Target, a bacterial anti-sigma factor antagonist: MTKANLVIQSIREVTVVNFEDSSILDTLQIQTIGDALYDLVDNRNCRKLILDFSKVRFLSSSALGMLITLRKKAAAIKGELTICSMRDDLRKVFTISRLDKLFNFYKNEEEALNAFGVIGI

Starting design, a 90-residue minibinder: NKEEELFKIVIEAIDKDGKNFEKYVEKFEKIFNKLSKKEKKIILDLLMVFLVYLLENEPLSEKQIKVAVKLLMILTYFEVELEIEEEKEQ

A model of the two together, with the target as the first chain:
């Protein structure tokens, strides 16, 4: 398996994930990203996750399925998944498909961190 | 009735882990295309809300999640097509 193109940082108890790919479309790519993110929840007990989409322009339905699986995994350990910095056109895909109801969206990492109670950084 | 058949098709497509997915879409379209525009809008909203409910509340496998999301995207496409058709009629 190739290594996922992610930057993962810890700030207090919050895990911040930056996607480095502009397109998350390919089946193998999505599996690789998913395995890396699932490992954070399943094996590393990361309960507070911020997914930063600032570089992402395109998502496939398989990528959306991966995000929903990750959401369910986080919920199972009483954690929470949040999304930030998502382009307006991608955000509209969530809204028109009604998937927006499954996620919390923030403008940027600072606002997402504030929502987790990480203030004054 | 037609609404029950459309729900059944969606449920079966998910239950079969997407096996023969294109056949389920064809069955869906056959029945869906017989509906009025008003009926299409109502059933699309009901099915999309239902799919999100399943994704939120049911213990779906990863394969079933993928199928439910694919169906949701197809239904979204149908909804957008109806909106475009309505705009042209105005």
């Amino acid at each position: 398996m190739t290594k996922a193109n992610l930057v993962i940082q810890s700030i207090r108890e919050v895990t911040v994930v930056n996607f480095e790919d502009s397109s998350i479309l390919d089946t193998l790519q999505i599996q690789t990203i998913g395995d890396a993110l699932y490992d954070l929840v399943d094996n590393r007990n990361c309960r507070k996750l911020i997914l930063d989409f600032s570089k992402v322009r395109f998502l496939s339905s398989s990528a959306l399925g991966m995000l929903i699986t990750l959401r369910k995994k986080a919920a199972a350990i009483k954690g929470e998944l949040t999304i930030c910095s998502m382009r307006d056109d991608l955000r509209k895909v969530f809204t028109i498909s009604r998937l927006d109801k499954l996620f919390n969206f923030y403008k940027n990492e600072e606002e997402a961190l504030n929502a987790f109670g990480v203030i004054g950084i | 009735n037609k609404e029950e058949e459309l729900f059944k098709i969606v449920i079966e497509a998910i239950d079969k882990d997407g096996k023969n997915f294109e056949k389920y879409v064809e069955k869906f379209e056959k029945i869906f295309n017989k509906l009025s525009k008003k009926e299409k809008k109502i059933i699309l909203d009901l099915l999309m809300v239902f799919l999100v409910y399943l994704l939120e509340n049911e213990p779906l496998s990863e394969k079933q999640i993928k199928v439910a999301v694919k169906l949701l995207m197809i239904l979204t496409y149908f909804e957008v097509e109806l909106e475009i058709e309505e705009e042209k009629e105005q």

The site is formed mainly by two helical stretches of the target. One presents Ser61, Leu64, Gly65, Ile68, Thr69, Arg71 and Lys72; the other presents Ile96, Ser97, Leu99 and Leu102, with Arg98 in a short intervening loop. The binder meets this surface with its third and fourth helices and the loop between them. All structures and binding changes described here are computational predictions, not experimental observations. Each round edits the parent sequence, the best design up to that point, and is judged against it.

## Round 1: M73A

Met73, on the binder's fourth helix, rests against the target's Leu64. Shortening it to alanine is predicted to be very harmful, and the edit is dropped. Ala73 has no lasting contact with the target, and the binder's Val69 and Leu72 lose touch with the target's Leu64 and Ser97, respectively. The long methionine probably fills space that helps seat this whole stretch of helix.

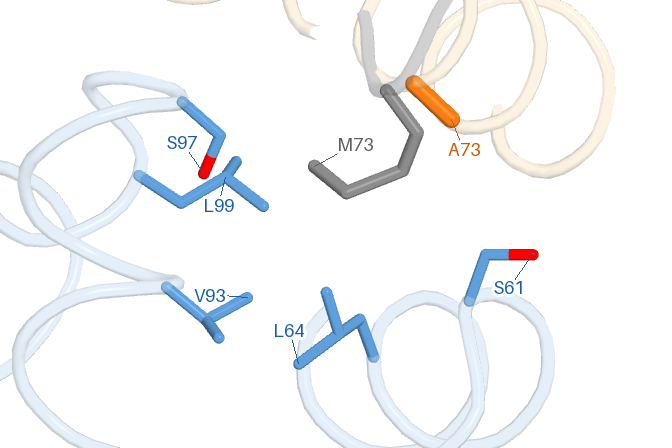
M73A near the target's Leu64, Val93 and Leu99, with the old side chain gray, the new one orange and target residues blue. Throughout, dashed lines are the polar contacts of just the one model drawn; the description keeps to bonds found in a majority of the models.

## Round 2: V52I, E58K and L72M

In the binder, Val52 on the third helix lies against the target's Arg98 and Leu102, Glu58 in the loop shares a backbone hydrogen bond with the target's Lys72, and Leu72 on the fourth helix meets the target's Ser97 and Leu99. With all three edited, the design is far less likely to bind, by the model, and is discarded. No reliable bound arrangement emerges. Two packing side chains change shape and a positive charge arrives near a target lysine, but their effects cannot be separated.

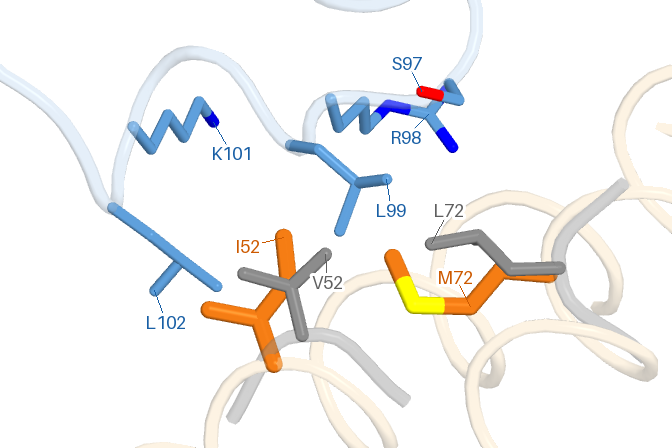
V52I and L72M with the target's Ser97, Arg98, Leu99 and Leu102.

## Round 3: T76D

Thr76, on the binder's fourth helix, contacts the target's Ile96. The aspartate variant is expected to be a much weaker binder, so threonine stays. The model cannot settle on a placement for the complex. A likely reason is that aspartate lacks threonine's methyl group and brings a strongly hydrated carboxylate up against a hydrocarbon side chain.

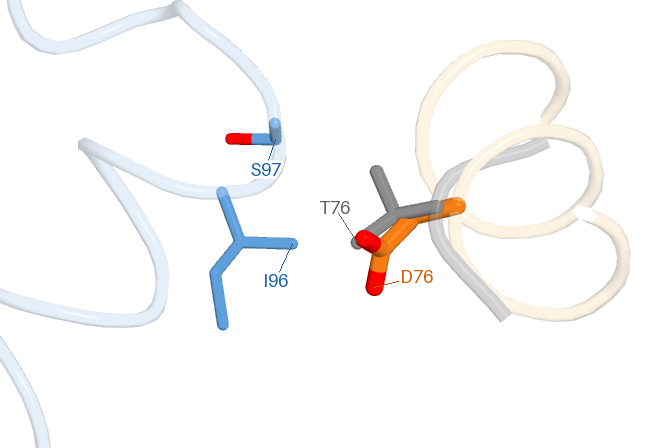
T76D beside the target's Ile96 and Ser97.

## Round 4: V69F

The binder's Val69, also on the fourth helix, sits against the target's Ser61 and Leu64. Phenylalanine here is predicted to be very harmful and is not kept. The variant has no convincing docked position. Both residues are hydrophobic, so shape is the probable difficulty: a large, rigid ring may not fit where compact valine lets the helices approach.

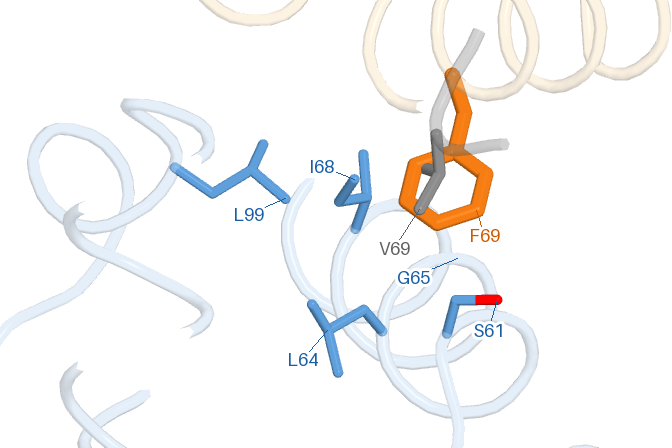
V69F among the target's Ser61, Leu64, Gly65 and Ile68.

## Round 5: E56D

Glu56, on the binder's third helix, forms a salt bridge with the target's Arg71 and leans on its Leu102. The edit to aspartate is predicted to be helpful, and it enters the parent sequence. Asp56 keeps both interactions, so the contacts alone do not explain the gain. With one less methylene, it may hold the same charge in place at a smaller cost in flexibility.

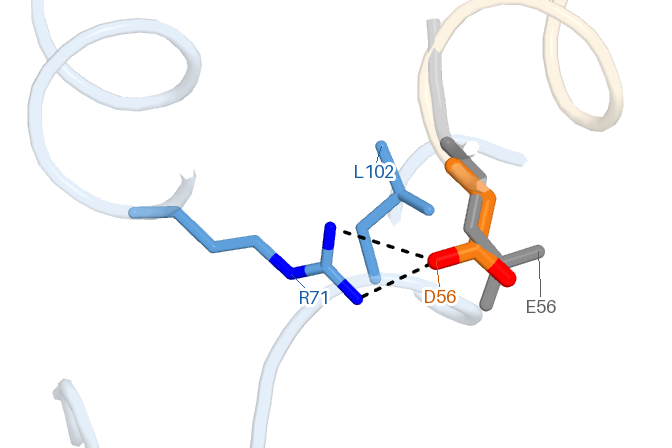
E56D with the target's Arg71 and Leu102.

## Round 6: L55Q

The neighbouring binder residue, Leu55, makes a hydrophobic contact with the target's Ile68. By the model, the glutamine variant is far less likely to bind, and leucine remains. No dependable complex is found. Glutamine is similar in size, but its amide needs hydrogen-bond partners that an isoleucine side chain cannot supply, which plausibly makes it costly to bury.

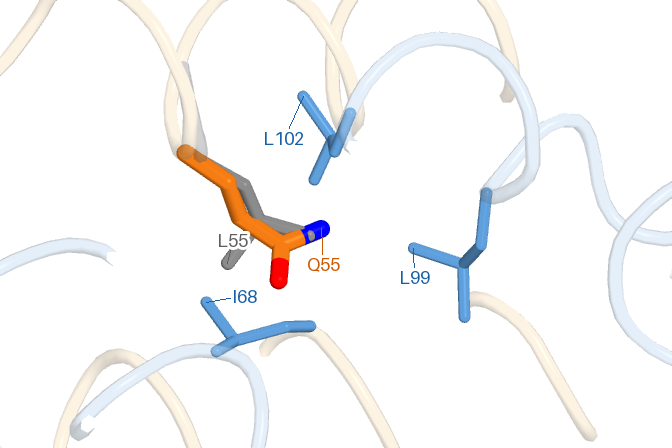
L55Q, laid onto the parent's pose, near the target's Ile68, Leu99 and Leu102.

## Round 7: D56E, E62M and V69I

The binder's Asp56 engages the target's Arg71 and Leu102. On the fourth helix, Glu62 touches the target's Thr69, and Val69 now touches only its Ser61. Together the three edits are expected to give a much weaker binder, and none is retained.

Glu56 preserves the contacts of aspartate, Met62 adds the target's Tyr38, and Ile69 adds its Ile68. However, the binder's Met73 parts from the target's Leu64. The larger residue at 69 may lever the helix outward, although the set also undoes the favorable edit of round 5, and no single cause is established.

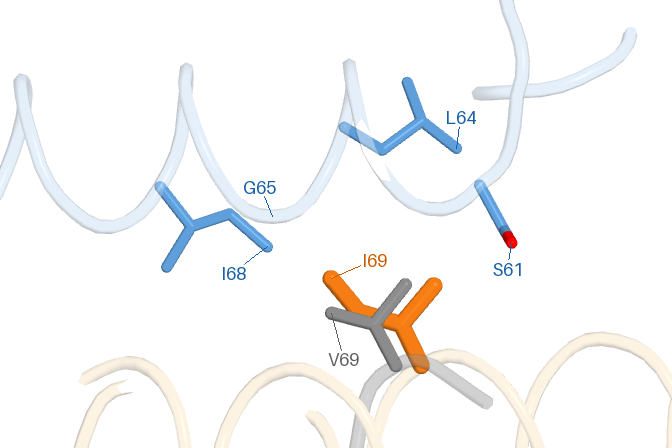
V69I against the target's Ser61, Leu64, Gly65 and Ile68.

## Round 8: V69D

Binder Val69, which adjoins the target's Ser61, becomes aspartate. This edit is predicted to be very harmful and is set aside. The model finds no trustworthy way to dock the variant. Aspartate is small, so the likely problem is a charge shielded from water near the target's Leu64 and Ile68. Taken with the phenylalanine result, this suggests that the position needs to be both compact and nonpolar.

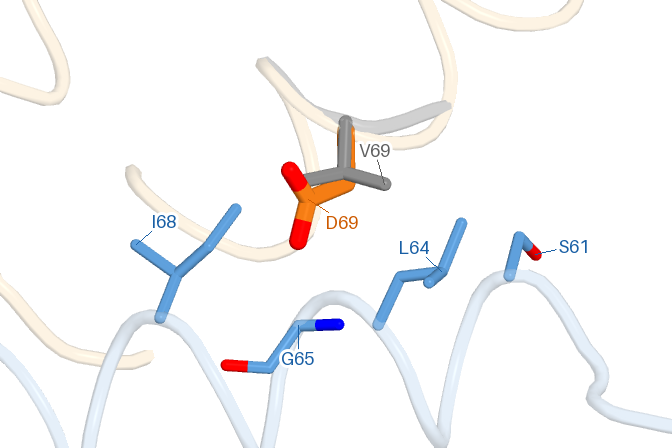
V69D, superimposed on the parent's pose, with the target's Ser61, Leu64, Gly65 and Ile68.

## Round 9: L55I

The binder's Leu55, partner of the target's Ile68, is exchanged for its isomer. The result is expected to be a weaker binder, though the loss is smaller than with glutamine, and the parent sequence stands. Ile55 still meets Ile68 and also shows a backbone hydrogen bond with the target's Lys72, so no missing contact accounts for the decline. Branching next to the backbone may suit the helix or the local packing less well.

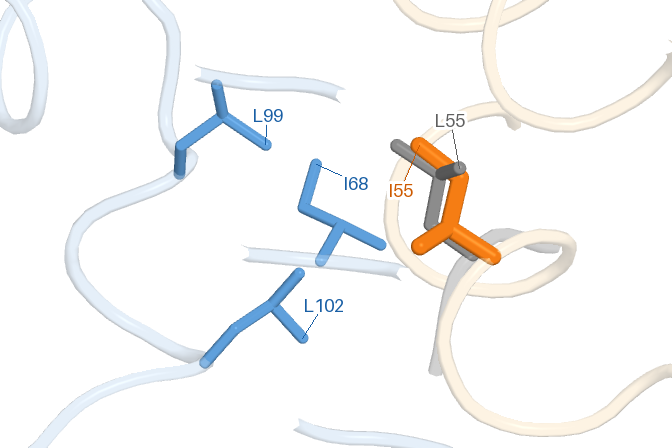
L55I near the target's Ile68, Leu99 and Leu102.

## Round 10: E89N

Glu89 lies at the far end of the binder's fourth helix and has no regular contact with the target. Asparagine is predicted to be harmless but no improvement, and is not adopted. Asn89 is equally uninvolved, and a charge this remote probably matters little to recognition.

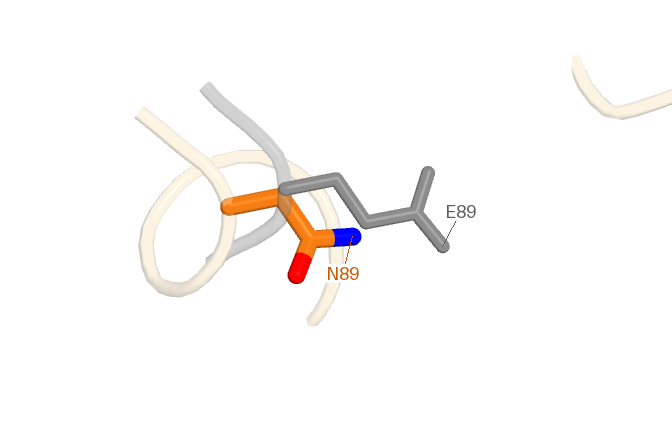
E89N, with no target residue close enough to be drawn.

## Round 11: Y53D

Tyr53 belongs to the binder's third helix but makes no persistent contact with the target. With aspartate in its place, the design is more likely to bind, by the model, and becomes the parent sequence. Asp53 forms no steady contact either, leaving the gain unexplained by direct interactions. One possibility is longer-range attraction to a site rich in arginine and lysine.

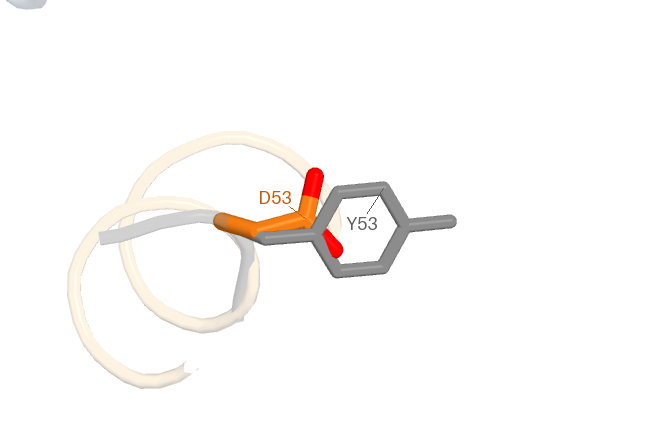
Y53D, with no target residue near enough to appear.

## Round 12: T76N

The binder's Thr76, resting on the target's Ile96, is changed to asparagine. A much weaker binder is expected, and the edit is rejected. Asn76 still reaches Ile96, but the binder's Leu72 loses its contact with the target's Ser97. Since neutral asparagine and charged aspartate both fare badly, charge cannot be the whole explanation. Threonine's branched shape and methyl group probably provide a fit that neither reproduces.

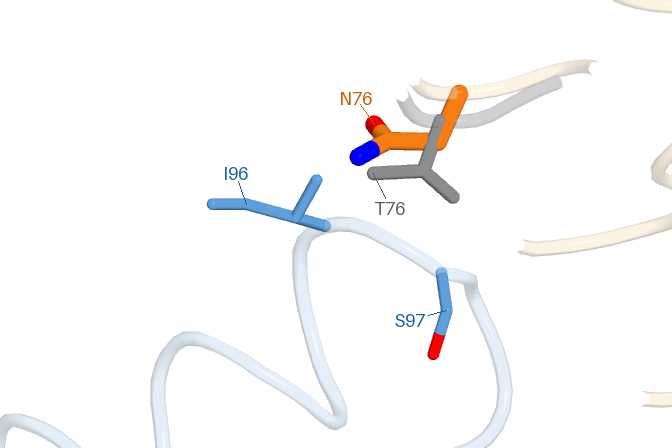
T76N next to the target's Ile96 and Ser97.

## Round 13: E79Y

Glu79, on the binder's fourth helix, forms a salt bridge with the target's Arg98. Tyrosine is predicted to be harmful, so glutamate is kept. The salt bridge disappears, and Tyr79 only grazes the target's Ile96. Elsewhere, the binder's Ile65 and Thr76 pick up the target's Lys72 and Ser97, respectively, while its Met48 loses Ser97. The ring may shift the interface while contributing little packing, so the lost charge pair need not be the cause.

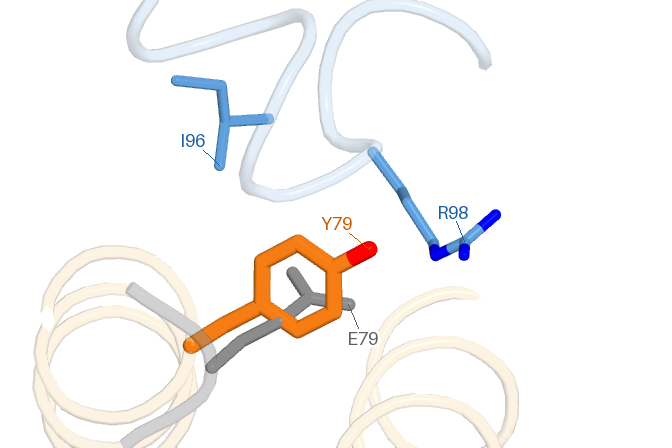
E79Y with the target's Ile96 and Arg98.

## Round 14: L72F

The binder's Leu72 nestles against the target's Ser97 and Leu99. Phenylalanine makes the design far less likely to bind, by the model, and is not carried forward. No well-defined complex results. The broad, flat ring probably fits poorly into a space that accommodates leucine's branched tip.

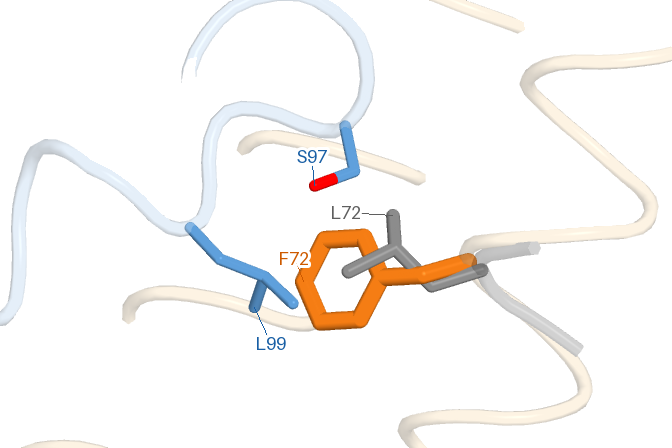
L72F beside the target's Ser97 and Leu99.

## Round 15: V49N, N57K and E83D

On the binder's third helix, Val49 has no stable target contact and Asn57 just brushes the target's Lys72; Glu83, on the fourth helix, has no steady partner. The combined edits are expected to make a stronger binder, and all three join the parent sequence.

Asn49 forms a hydrogen bond with the target's Lys101, while Lys57 and Asp83 remain as peripheral as their predecessors. The binder's Ile65 also gains contact with the target's Lys72, and its Thr76 with the target's Ser97. An amide oxygen is a good acceptor for lysine, making the new bond a plausible contributor, but no edit can be credited individually.

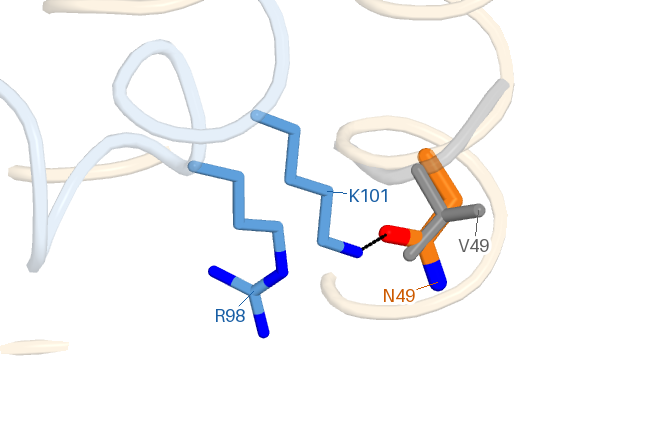
V49N near the target's Arg98 and Lys101.

## Round 16: K57Y, E58D and L72F

The binder's Lys57 lightly touches the target's Lys72, with which its Glu58 shares a backbone hydrogen bond; binder Leu72 lies against the target's Ser97 and Leu99. Editing all three is predicted to be very harmful, and the parent sequence is unchanged.

Tyr57 has no lasting contact, Asp58 keeps the backbone bond, and Phe72 holds Leu99 but not Ser97. The binder's Val52 moves from the target's Leu102 to Lys101, its Leu55 takes up Leu102, and its Glu62 hydrogen bonds to the target's Tyr38. Binder Asp56 loses a backbone bond with the target's Lys72, and binder Met73 leaves the target's Leu64. Given round 14, the phenylalanine is the leading suspect for this rearrangement.

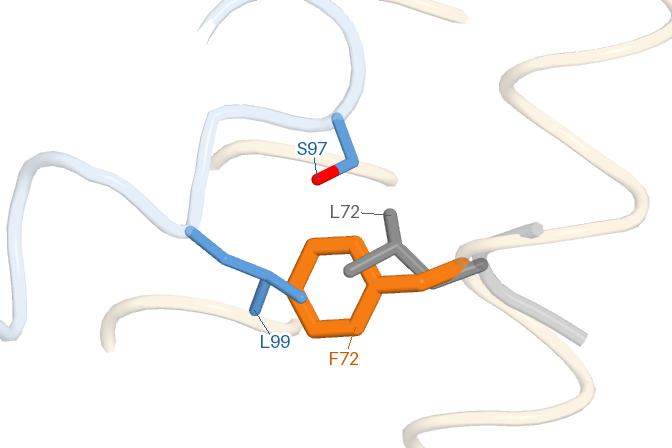
L72F with the target's Ser97 and Leu99.

## Round 17: I42E

Ile42, early in the binder's third helix, makes no consistent contact with the target. The glutamate variant is about as likely to bind, by the model, and is not taken up. Glu42 finds no partner, though the binder's Asp45 gains a backbone hydrogen bond with the target's Arg98. Added negative charge evidently does not improve the prediction everywhere.

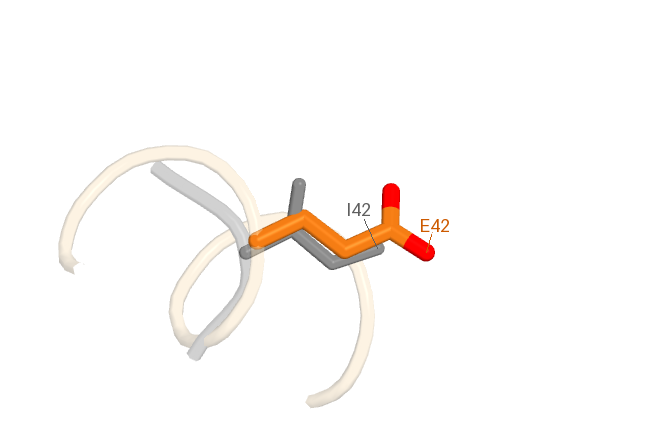
I42E, with no target residue within drawing distance.

## Round 18: L54V, F78L and E79R

The binder's Leu54, on the third helix, skims the target's Lys72. On the fourth helix, Phe78 has no steady target contact and Glu79 pairs with the target's Arg98. The set is predicted to be harmless, with no clear gain, and is not adopted.

Val54 and Leu78 remain marginal, while Arg79 puts a like charge near Arg98. The binder's Asp45 gains a backbone hydrogen bond with Arg98 and its Glu62 a hydrogen bond with the target's Tyr38, while its Asp56 loses the backbone bond with the target's Lys72. The salt bridge at 79 thus seems dispensable in this setting, perhaps because a flexible arginine can turn toward water or because the other changes compensate.

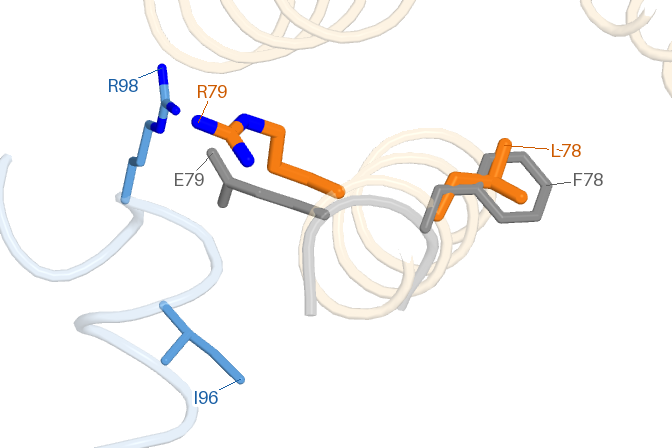
E79R and F78L near the target's Ile96 and Arg98.

## The resulting design

The best design overall is that of round 15: NKEEELFKIVIEAIDKDGKNFEKYVEKFEKIFNKLSKKEKKIILDLLMNFLVDLLDKEPLSEKQIKVAVKLLMILTYFEVELDIEEEKEQ

It carries V49N, Y53D, E56D, N57K and E83D. It is expected to be a much stronger binder than the starting design, and its interface is modelled with confidence.

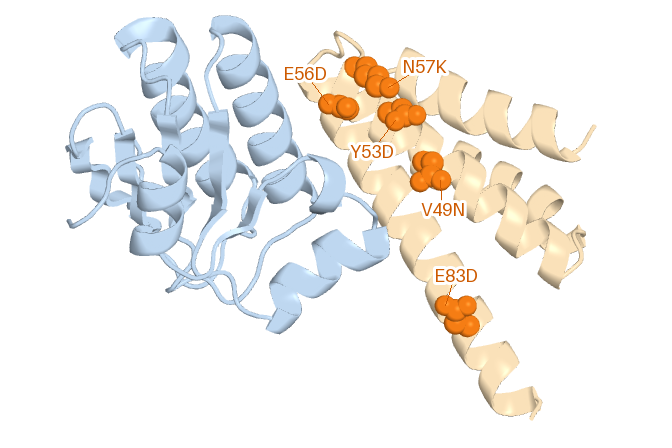
The final complex, with the target pale blue, the binder pale orange and side chains that differ from the start as orange spheres.

## What the target wants

The predictions favor a closely fitted, largely nonpolar center. On the binder, this means leucine at 55 against the target's Ile68, compact valine at 69 by its Ser61, leucine at 72 against its Ser97 and Leu99, long methionine at 73 reaching its Leu64, and threonine at 76 against its Ile96. Binder Met48, Val52 and Ile65 extend this packing, though none is tested alone.

Around that center, the predictions favor polar partners for the target's basic residues. Aspartate is preferred to glutamate at binder position 56, facing the target's Arg71, and aspartate to tyrosine at nearby 53. The best design also offers Asn49 to the target's Lys101, and Asp45 and Glu79 to its Arg98, although the individual worth of these pairings is less certain.

The changes to avoid, by the model, are aromatic rings at binder positions 69, 72 and 79, polar replacements at 55 and 69, isoleucine at 55, aspartate or asparagine at 76, and shortening Met73 to alanine. Every predicted gain comes from editing the margins of the interface or beyond while leaving its central side chains intact.